The target is a CheW-like domain-containing protein from the Terrabacteria group.

Target sequence: MLALNTLRGIRVVAAPHVLDAATWPAHVTALRIAPDDIFAIEATEADAAGVASADSHSIIVDEHGFVGCWLDHQQLEHITRHIEWHAPLHRPALVQGYVAGVPAKIWLTDERSLLLCASPYAADLMERVS

Starting antibody Fv, numbered sequentially along each chain: VH: QVQLQESGPGLVKPSETLSLTCTVSGFRGVLVLFHWVRQAPGKGLEWLGVINYDGDTVYNTPFTSRLTISVDTSKNQFSLKLSSVTAADTAVYYCARSYLDPMDHWGQGTLVTVSS VL: EIVLTQSPDFQSVTPKEKVTITCRASQSVSINLHWYQQKPDQSPKLLIKHASTLDSGIPSRFSGSGSGTDFTLTINSLEAEDAATYYCQQNRQFPYTFGQGTKLEIK

Predicted starting complex, target first:
């Protein structure tokens, strides 16, 4: 049974070219949600300091609005029966869309993958994929 | 049960285009990649390229000028075209899929002979 | 491109023996190395994925080990149906590549 937990990190909104140049510590999982929007899981405000200096209109805030869980290969296979997304050619990659009709995201890596959604959808997602 | 089957002409003349189709059945095709692999008689396996359902491709370096892999999502088929063939292109051609894993399902293979 | 070199190229073996096949990568492939079995006139069959994980339905006499550049496929107590050619394959980076193959025959 999957359990979705709060993902803690920093949300960074800035010009796309600034985010393209941003670098993150190795322990951070940086999810490019949109051209101007990164959710950097396990990052601190200090980790995003370069973005603030490169874009004076950047927004850098604590982010607590996503829940997620890491999936092993078998758990991911189960989830993929509820989606219609096309495979990226390379990993790691973020895929976004609907899982069993619920808005969600999957961060695909070679070993494990992260399933996440916005907190208000957590109960619905868990009910539909359990 | 996922099944892949290659089809196409078994004999191709030198300098012409080899054309094969892989038909996929028994699976919905999400988060999968499709590969072409060939094996010359008595030789090892050679990876040719890969495609996803969006039509994005990667080809093995020696084939970038001659190889085209394409997909027809309405028929759940993907295709290989190899232009300007020579006797060196004589091989058994396999289609295969990968789903979160390495290539875990393979077609039966089809022998294509290039004969002058 | 990552070159995979297998050893030996050929081995004649007696049933019940332990067989070891190696695969050496020209640069690290982490655990992105997989093993296939190909019997005469058949398509390849996935045996081991990610260096050491047996694919579903594969007998436990097969095992794999290694990471980085040096990998081993082991067959404990060889059976007659294991006569085949074995290939390692990496998917760490494009282009994907195969080793040259190791052919096992029964004495």
């Amino acid at each position: 049974m999957l359990a979705l937990n709060t993902l803690r990190g920093i949300r960074v909104v800035a010009a796309p070219h600034v985010l393209d140049a941003a670098t993150w510590p190795a322990h951070v999982t940086a999810l490019r949600i949109a051209p101007d929007d990164i959710f950097a899981i396990e990052a601190t405000e200090a980790d995003a300091a370069g973005v603030a200096s490169a874009d004076s209109h950047s927004i850098i805030v604590d982010e607590h609005g996503f829940v997620g869980c890491w999936l092993d290969h078998q758990q991911l296979e189960h989830i993929t029966r509820h989606i219609e997304w096309h495979a990226p050619l390379h990993r790691p990659a973020l895929v976004q869309g609907y899982v069993a009709g619920v808005p969600a995201k999957i961060w695909l890596t070679d070993e494990r993958s992260l399933l996440l959604c916005a907190s208000p959808y957590a109960a619905d997602l868990m009910e539909r994929v359990s | 049960q996922v099944q892949l089957q290659e089809s196409g002409p078994g004999l191709v003349k030198p300098s012409e285009t080899l054309s094969l189709t892989c038909t996929v059945s028994g699976f919905r095709g999400v988060l999968v990649l499709f590969h072409w692999v060939r094996q010359a008689p008595g030789k090892g396996l050679e990876w040719l390229g890969v495609i996803n359902y969006d039509g994005d491709t990667v080809y093995n370096t020696p084939f970038t000028s001659r190889l085209t892999i394409s997909v027809d999502t309405s028929k759940n088929q993907f295709s290989l075209k190899l232009s300007s063939v020579t006797a060196a292109d004589t091989a058994v051609y396999y289609c295969a899929r990968s789903y979160l894993d390495p290539m875990d399902h393979w077609g039966q293979g089809t022998l294509v002979t290039v004969s002058s | 491109e990552i070159v995979l070199t297998q050893s030996p190229d050929f081995q004649s073996v007696t049933p019940k023996e332990k067989v070891t096949i190696t695969c050496r990568a020209s640069q690290s492939v982490s655990i992105n190395l997989h093993w296939y079995q190909q019997k005469p006139d058949q398509s390849p069959k996935l045996l081991i994925k990610h260096a050491s994980t047996l694919d579903s339905g594969i007998p436990s006499r097969f095992s794999g080990s290694g990471s980085g550049t040096d990998f081993t496929l082991t067959i404990n107590s060889l059976e007659a149906e294991d006569a085949a050619t074995y290939y390692c394959q990496q998917n760490r980076q494009f282009p994907y590549t195969f080793g040259q193959g190791t052919k096992l025959e029964i004495k």

All structures and effects on binding described here are computed rather than measured.

## Trial 1: heavy Tyr99Ser and Asp101Thr

Heavy Tyr99Ser with heavy Asp101Thr is predicted to leave binding about the same, so the starting design remains the reference, the best design so far. In CDR-H3, heavy Tyr99 rests against target Glu77 and hydrogen-bonds to its backbone and to target Thr80, while heavy Asp101 hydrogen-bonds to target His73. Serine makes no lasting contact with this helical stretch, and threonine lies against Glu77 instead of bonding to His73. Gains elsewhere, including a hydrogen bond from light Ser30 to target Glu111, may offset the losses.

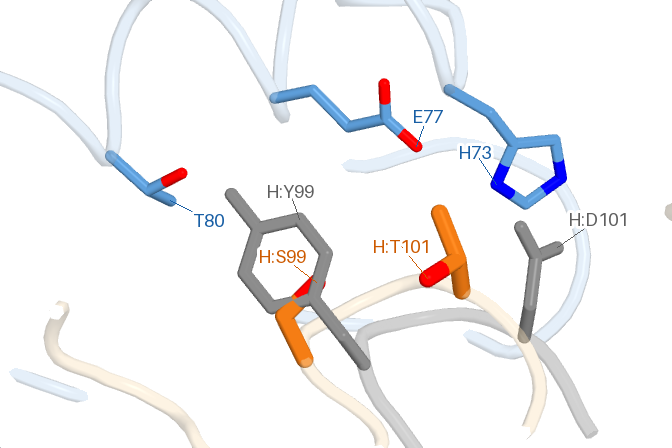
Heavy Tyr99Ser and Asp101Thr beside target His73, Glu77 and Thr80, with old side chains gray, new ones orange and target residues blue. Throughout, dashed lines are the polar contacts of just the one model drawn; the description keeps to bonds found in a majority of the models.

## Trial 2: heavy Arg28Gln and Asp101Ser

Combining heavy Arg28Gln and Asp101Ser is predicted to weaken binding. Heavy Arg28, in CDR-H1, has no persistent target contact in the reference, whereas heavy Asp101 bonds to target His73. The variant cannot be placed reliably, so its contacts are unknown. Since trial 1 tolerates losing the aspartate, that loss alone is an incomplete explanation.

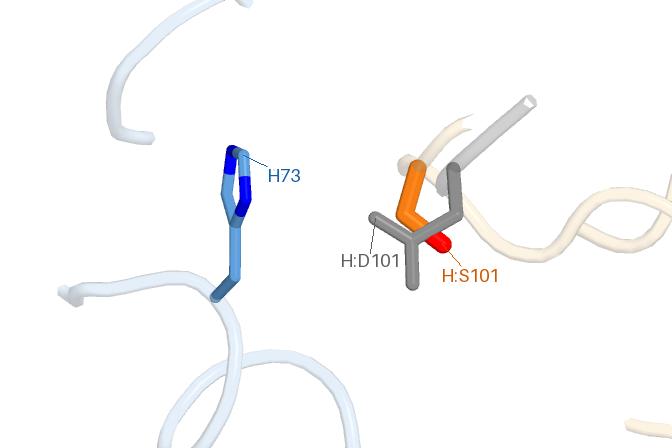
Heavy Asp101Ser near target His73.

## Trial 3: heavy Ile51Tyr and Thr57Ala

The CDR-H2 mutations heavy Ile51Tyr and Thr57Ala are predicted to weaken binding. In the reference, heavy Ile51 does not steadily engage the target, and heavy Thr57 only grazes target Leu89. These contacts do not explain the result, and the variant has no dependable pose. A change in the shape of the loop is one possibility.

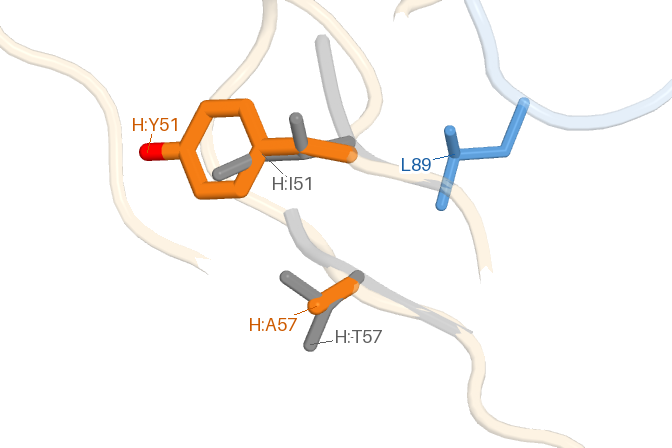
Heavy Ile51Tyr and Thr57Ala, overlaid on the reference pose near target Leu89.

## Trial 4: heavy Asn52His and Asp101Glu

With heavy Asn52His and Asp101Glu, binding is predicted to weaken greatly. Heavy Asn52 hydrogen-bonds to the backbone of target Ala87 and lies against target Leu89, while heavy Asp101 bonds to target His73. Hydrogen bonds depend closely on distance and direction, so the larger replacements may fit poorly despite remaining polar. The modelled complex is too uncertain to confirm this.

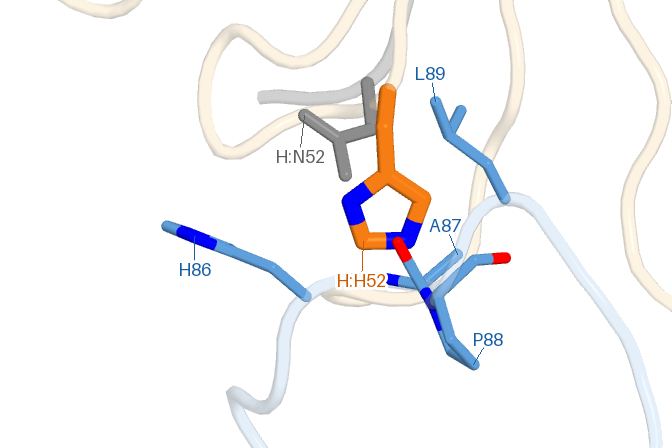
Heavy Asn52His, overlaid on the reference pose beside target His86, Ala87, Pro88 and Leu89.

## Trial 5: heavy Asp54Gln and Tyr99Asn

Heavy Asp54Gln and Tyr99Asn together leave predicted binding essentially unchanged and are not kept. Glutamine still lies against target His86 but lacks the aspartate's hydrogen bond to it. Asparagine only brushes target Glu77, giving up the tyrosine's hydrogen bonds to the helix. New bonds from the heavy Leu100 backbone to target Arg91 and from light Ser30 to target Glu111 may compensate. As in trial 1, the tyrosine appears replaceable.

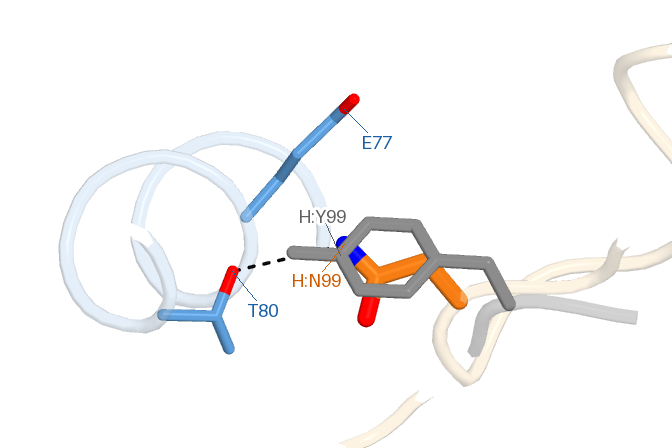
Heavy Tyr99Asn beside target Glu77 and Thr80.

## Trial 6: heavy Leu31Val and light Phe94Arg

Pairing heavy Leu31Val with light Phe94Arg is predicted to weaken binding. Heavy Leu31 sits against a largely nonpolar patch formed by target Thr80, Ile83, Trp85, Ala87 and Leu108. Light Phe94, in CDR-L3, covers target Leu89 and His90. Valine may be too short for the first site, and charged arginine may suit the second poorly, but the variant gives no trustworthy structure in which to check either idea.

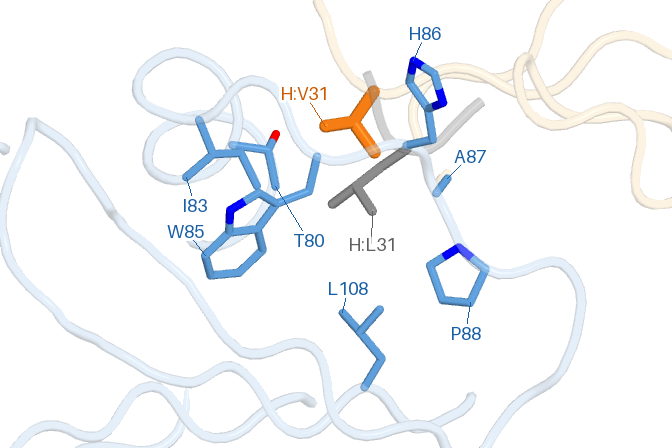
Heavy Leu31Val among target residues including Thr80, Ile83, Trp85, Ala87 and Leu108.

## Trial 7: heavy Val30Gly and Leu31Met

Heavy Val30Gly with Leu31Met is predicted to strengthen binding greatly, and this variant becomes the reference. Where valine leans on target Ile83 and Glu84, glycine forms a main-chain hydrogen bond with the Ile83 backbone. Methionine keeps the leucine's packing against target Thr80, Trp85, Ala87 and Leu108, though it loses the Ile83 contact and the backbone bond to Trp85.

The binder also shifts. Heavy Asp101 gains a salt bridge to target Arg91, light Ser30 bonds to target Glu111, and light His50 meets target His73, while heavy Tyr53 and Leu100 leave target His86 and His73, respectively. Glycine's small size and methionine's flexibility may let CDR-H1 settle differently, but their contributions cannot be separated.

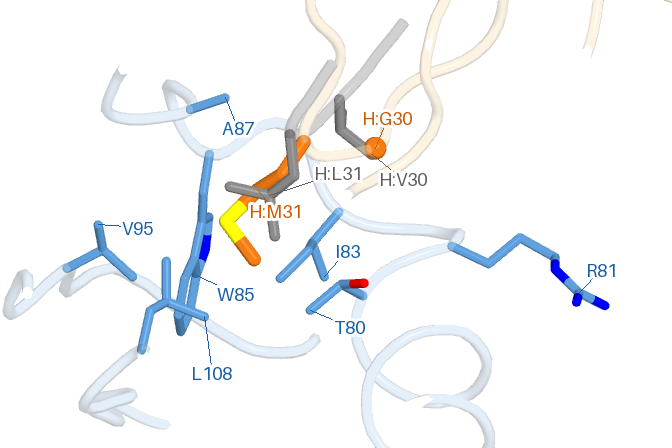
Heavy Val30Gly and Leu31Met with target Thr80, Arg81, Ile83, Trp85, Ala87, Val95 and Leu108.

## Trial 8: heavy Gly29Tyr and light His50Asn

Heavy Gly29Tyr and light His50Asn are predicted to weaken binding sharply. Glycine only skims target Arg81, Ile83 and Glu84, whereas tyrosine packs against Glu84. In CDR-L2, asparagine retains little of the histidine's contact with target His73. The salt bridge from heavy Asp101 to target Arg91 also disappears, and these losses may outweigh the added packing.

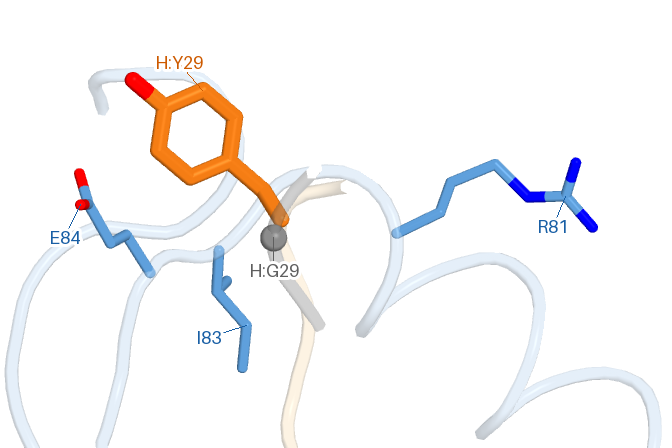
Heavy Gly29Tyr beside target Arg81, Ile83 and Glu84.

## Trial 9: heavy Gly29Val and light Ile31Lys

For heavy Gly29Val with light Ile31Lys, the prediction is weaker binding. Valine, like glycine, scarcely reaches target Ile83 and Glu84. Lysine loses the isoleucine's faint contact with target His73, and light Arg92 no longer packs against target Asp110. Together with trial 8, this could reflect a preference for glycine's backbone freedom at heavy 29, although both trials also alter the light chain.

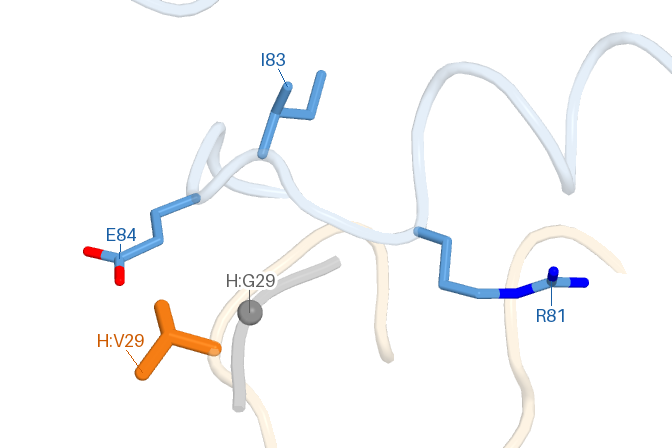
Heavy Gly29Val near target Arg81, Ile83 and Glu84.

## Trial 10: heavy Leu33Gly and light His50Leu

Introducing heavy Leu33Gly and light His50Leu is predicted to weaken binding severely. Glycine removes the side chain that covers target Ala87 and Leu89, while the new light-chain leucine preserves contact with target His73. Despite some new packing elsewhere, heavy Gly30 loses its bond to target Ile83, and heavy Asp101 its salt bridge. Removing nonpolar support at heavy 33 plausibly unsettles the wider interface, though the light mutation may contribute.

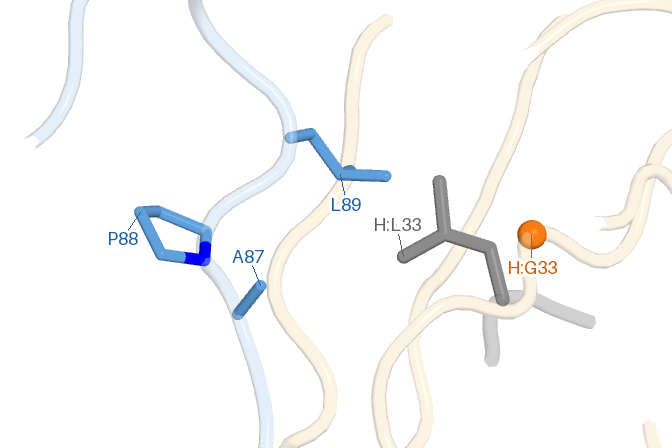
Heavy Leu33Gly beside target Ala87, Pro88 and Leu89.

## Trial 11: heavy Tyr99Thr and light His50Asn

Heavy Tyr99Thr plus light His50Asn is predicted to weaken binding. In the current reference, the tyrosine lies against target Glu77 and Arg81 and bonds to the backbone of target Thr80 and Arg81. Threonine merely grazes Glu77, and asparagine hardly reaches target His73. Salt bridges from heavy Asp101 to target Arg91 and from light Arg92 to target Asp110 are lost. Every variant replacing light His50 loses the former, suggesting that the histidine helps maintain the pose.

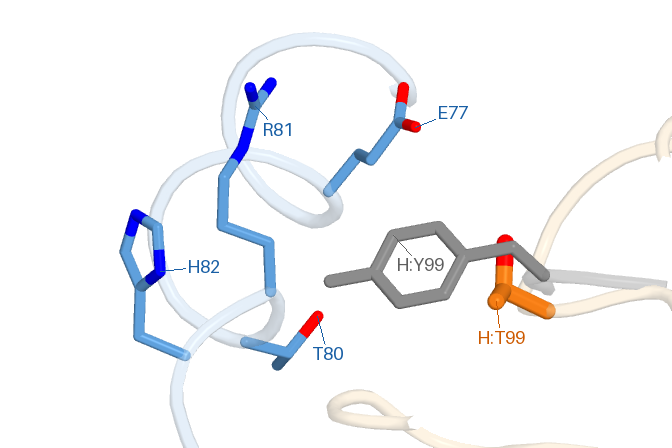
Heavy Tyr99Thr with target Glu77, Thr80, Arg81 and His82.

## Trial 12: heavy Leu100Met and light Asn32Lys

When heavy Leu100Met accompanies light Asn32Lys, binding is predicted to weaken. Methionine preserves the leucine's contact with target Leu76 and adds a bond from its own backbone to target Arg91. Lysine keeps the asparagine's hydrogen bond to the target Asp110 backbone but brings a positive charge close to Arg91. That repulsion is a plausible cause.

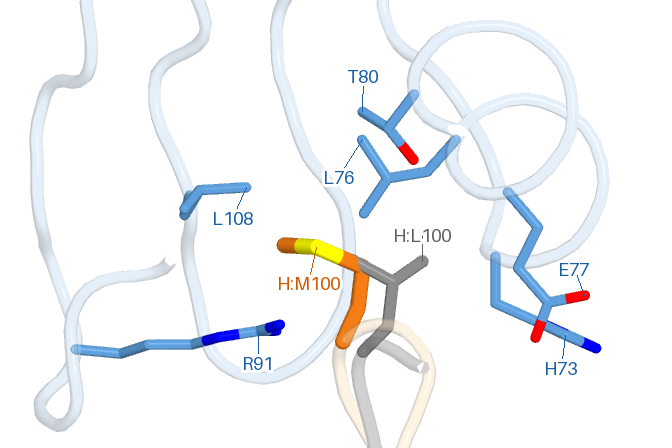
Heavy Leu100Met among target His73, Leu76, Glu77, Thr80, Arg91 and Leu108.

## Trial 13: heavy Thr57Pro and light Arg92Leu

Heavy Thr57Pro and light Arg92Leu are predicted to weaken binding by a wide margin. In the reference, the threonine only brushes target Leu89, while the arginine lies against target Asp110 and forms a salt bridge with it. Leucine cannot supply that charge, and proline may distort CDR-H2. Either could matter, and the variant's placement on the target is unresolved.

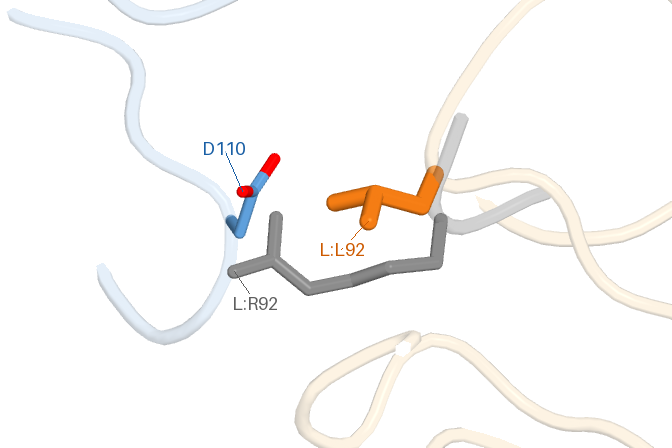
Light Arg92Leu beside target Asp110.

## Trial 14: heavy Tyr99Asn and light Phe94Tyr

Together, heavy Tyr99Asn and light Phe94Tyr are predicted to strengthen binding, and both pass into the reference. Asparagine exchanges the tyrosine's broad contact with the helix for a hydrogen bond to target Thr80. Light Tyr94 keeps the aromatic packing against target Leu89 and His90 and adds a bond to the Leu89 backbone, presumably through its hydroxyl. Heavy Val58 and Leu100 also gain contacts with target Leu89 and Leu108, respectively. Adding a polar bond without sacrificing packing may explain the gain, but neither mutation is tested alone.

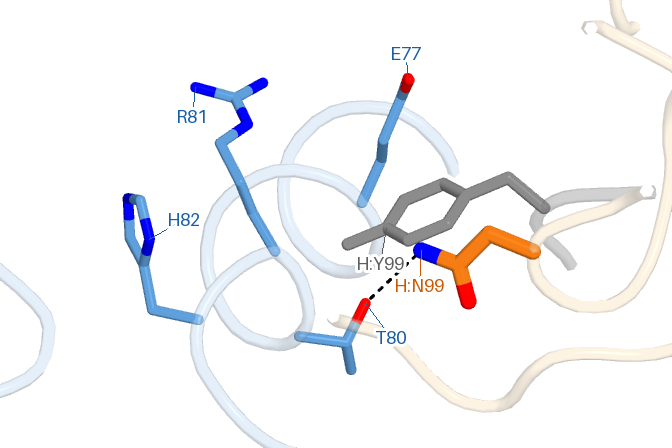
Heavy Tyr99Asn beside target Glu77, Thr80, Arg81 and His82.

## Trial 15: heavy Gly30Asn and Thr57Val

Heavy Gly30Asn with Thr57Val is predicted to weaken binding. The glycine's main-chain hydrogen bonds to target Thr80 and Ile83 give way to glancing contacts, while valine, like threonine, stays at the fringe of target Leu89. The likelier cause is therefore at heavy 30, where a side chain may hinder the close approach of the two backbones.

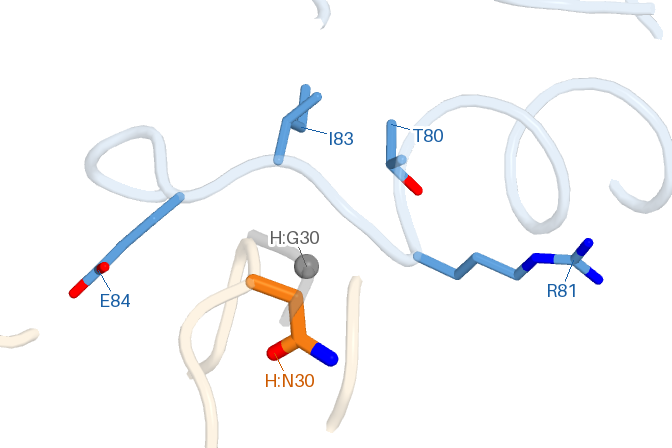
Heavy Gly30Asn near target Thr80, Arg81, Ile83 and Glu84.

## The design and its target

The best design overall comes from trial 14. It carries heavy Val30Gly, Leu31Met and Tyr99Asn with light Phe94Tyr, has a confidently modelled interface, and is predicted to bind far more strongly than the start.

Final sequence: VH: QVQLQESGPGLVKPSETLSLTCTVSGFRGGMVLFHWVRQAPGKGLEWLGVINYDGDTVYNTPFTSRLTISVDTSKNQFSLKLSSVTAADTAVYYCARSNLDPMDHWGQGTLVTVSS VL: EIVLTQSPDFQSVTPKEKVTITCRASQSVSINLHWYQQKPDQSPKLLIKHASTLDSGIPSRFSGSGSGTDFTLTINSLEAEDAATYYCQQNRQYPYTFGQGTKLEIK

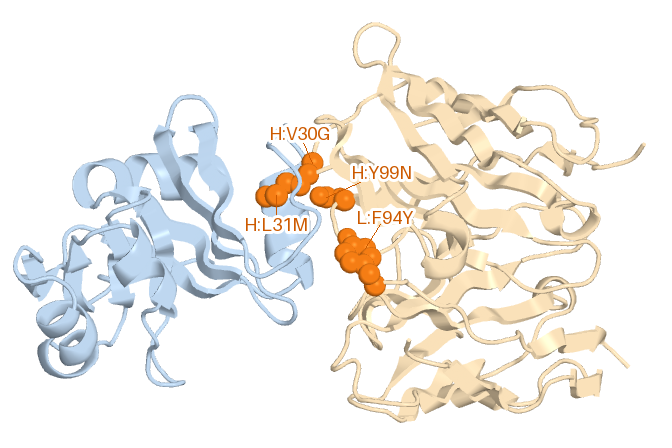
The final complex, with the target pale blue, the binder pale orange and side chains that differ from the start as orange spheres.

The predictions favor glycine at heavy 30, for backbone bonding to target Thr80 and Ile83, beside a flexible nonpolar methionine at heavy 31 that reaches target Trp85, Ala87, Val95 and Leu108. Around target Leu89, they favor hydrophobic cover from heavy Leu33 and a hydrogen-bonding aromatic residue at light 94. Compact polar side chains at heavy 52, 54 and 99 bond to the target's Ala87 backbone, His86 and Thr80, respectively, although the last two positions tolerate some change. The favored design also keeps light His50 against target His73 and matches charges, pairing heavy Asp101 with target Arg91, light Lys49 with target Glu77, and light Arg92 with target Asp110 and Glu111.

Because the mutations come in pairs, preferences at single positions remain inferences. Within that limit, the predictions argue against adding side chains at heavy 29 or 30, shortening the nonpolar residues at heavy 31 or 33, enlarging heavy Asn52, replacing light His50 or Arg92, and placing positive charge beside target Arg91.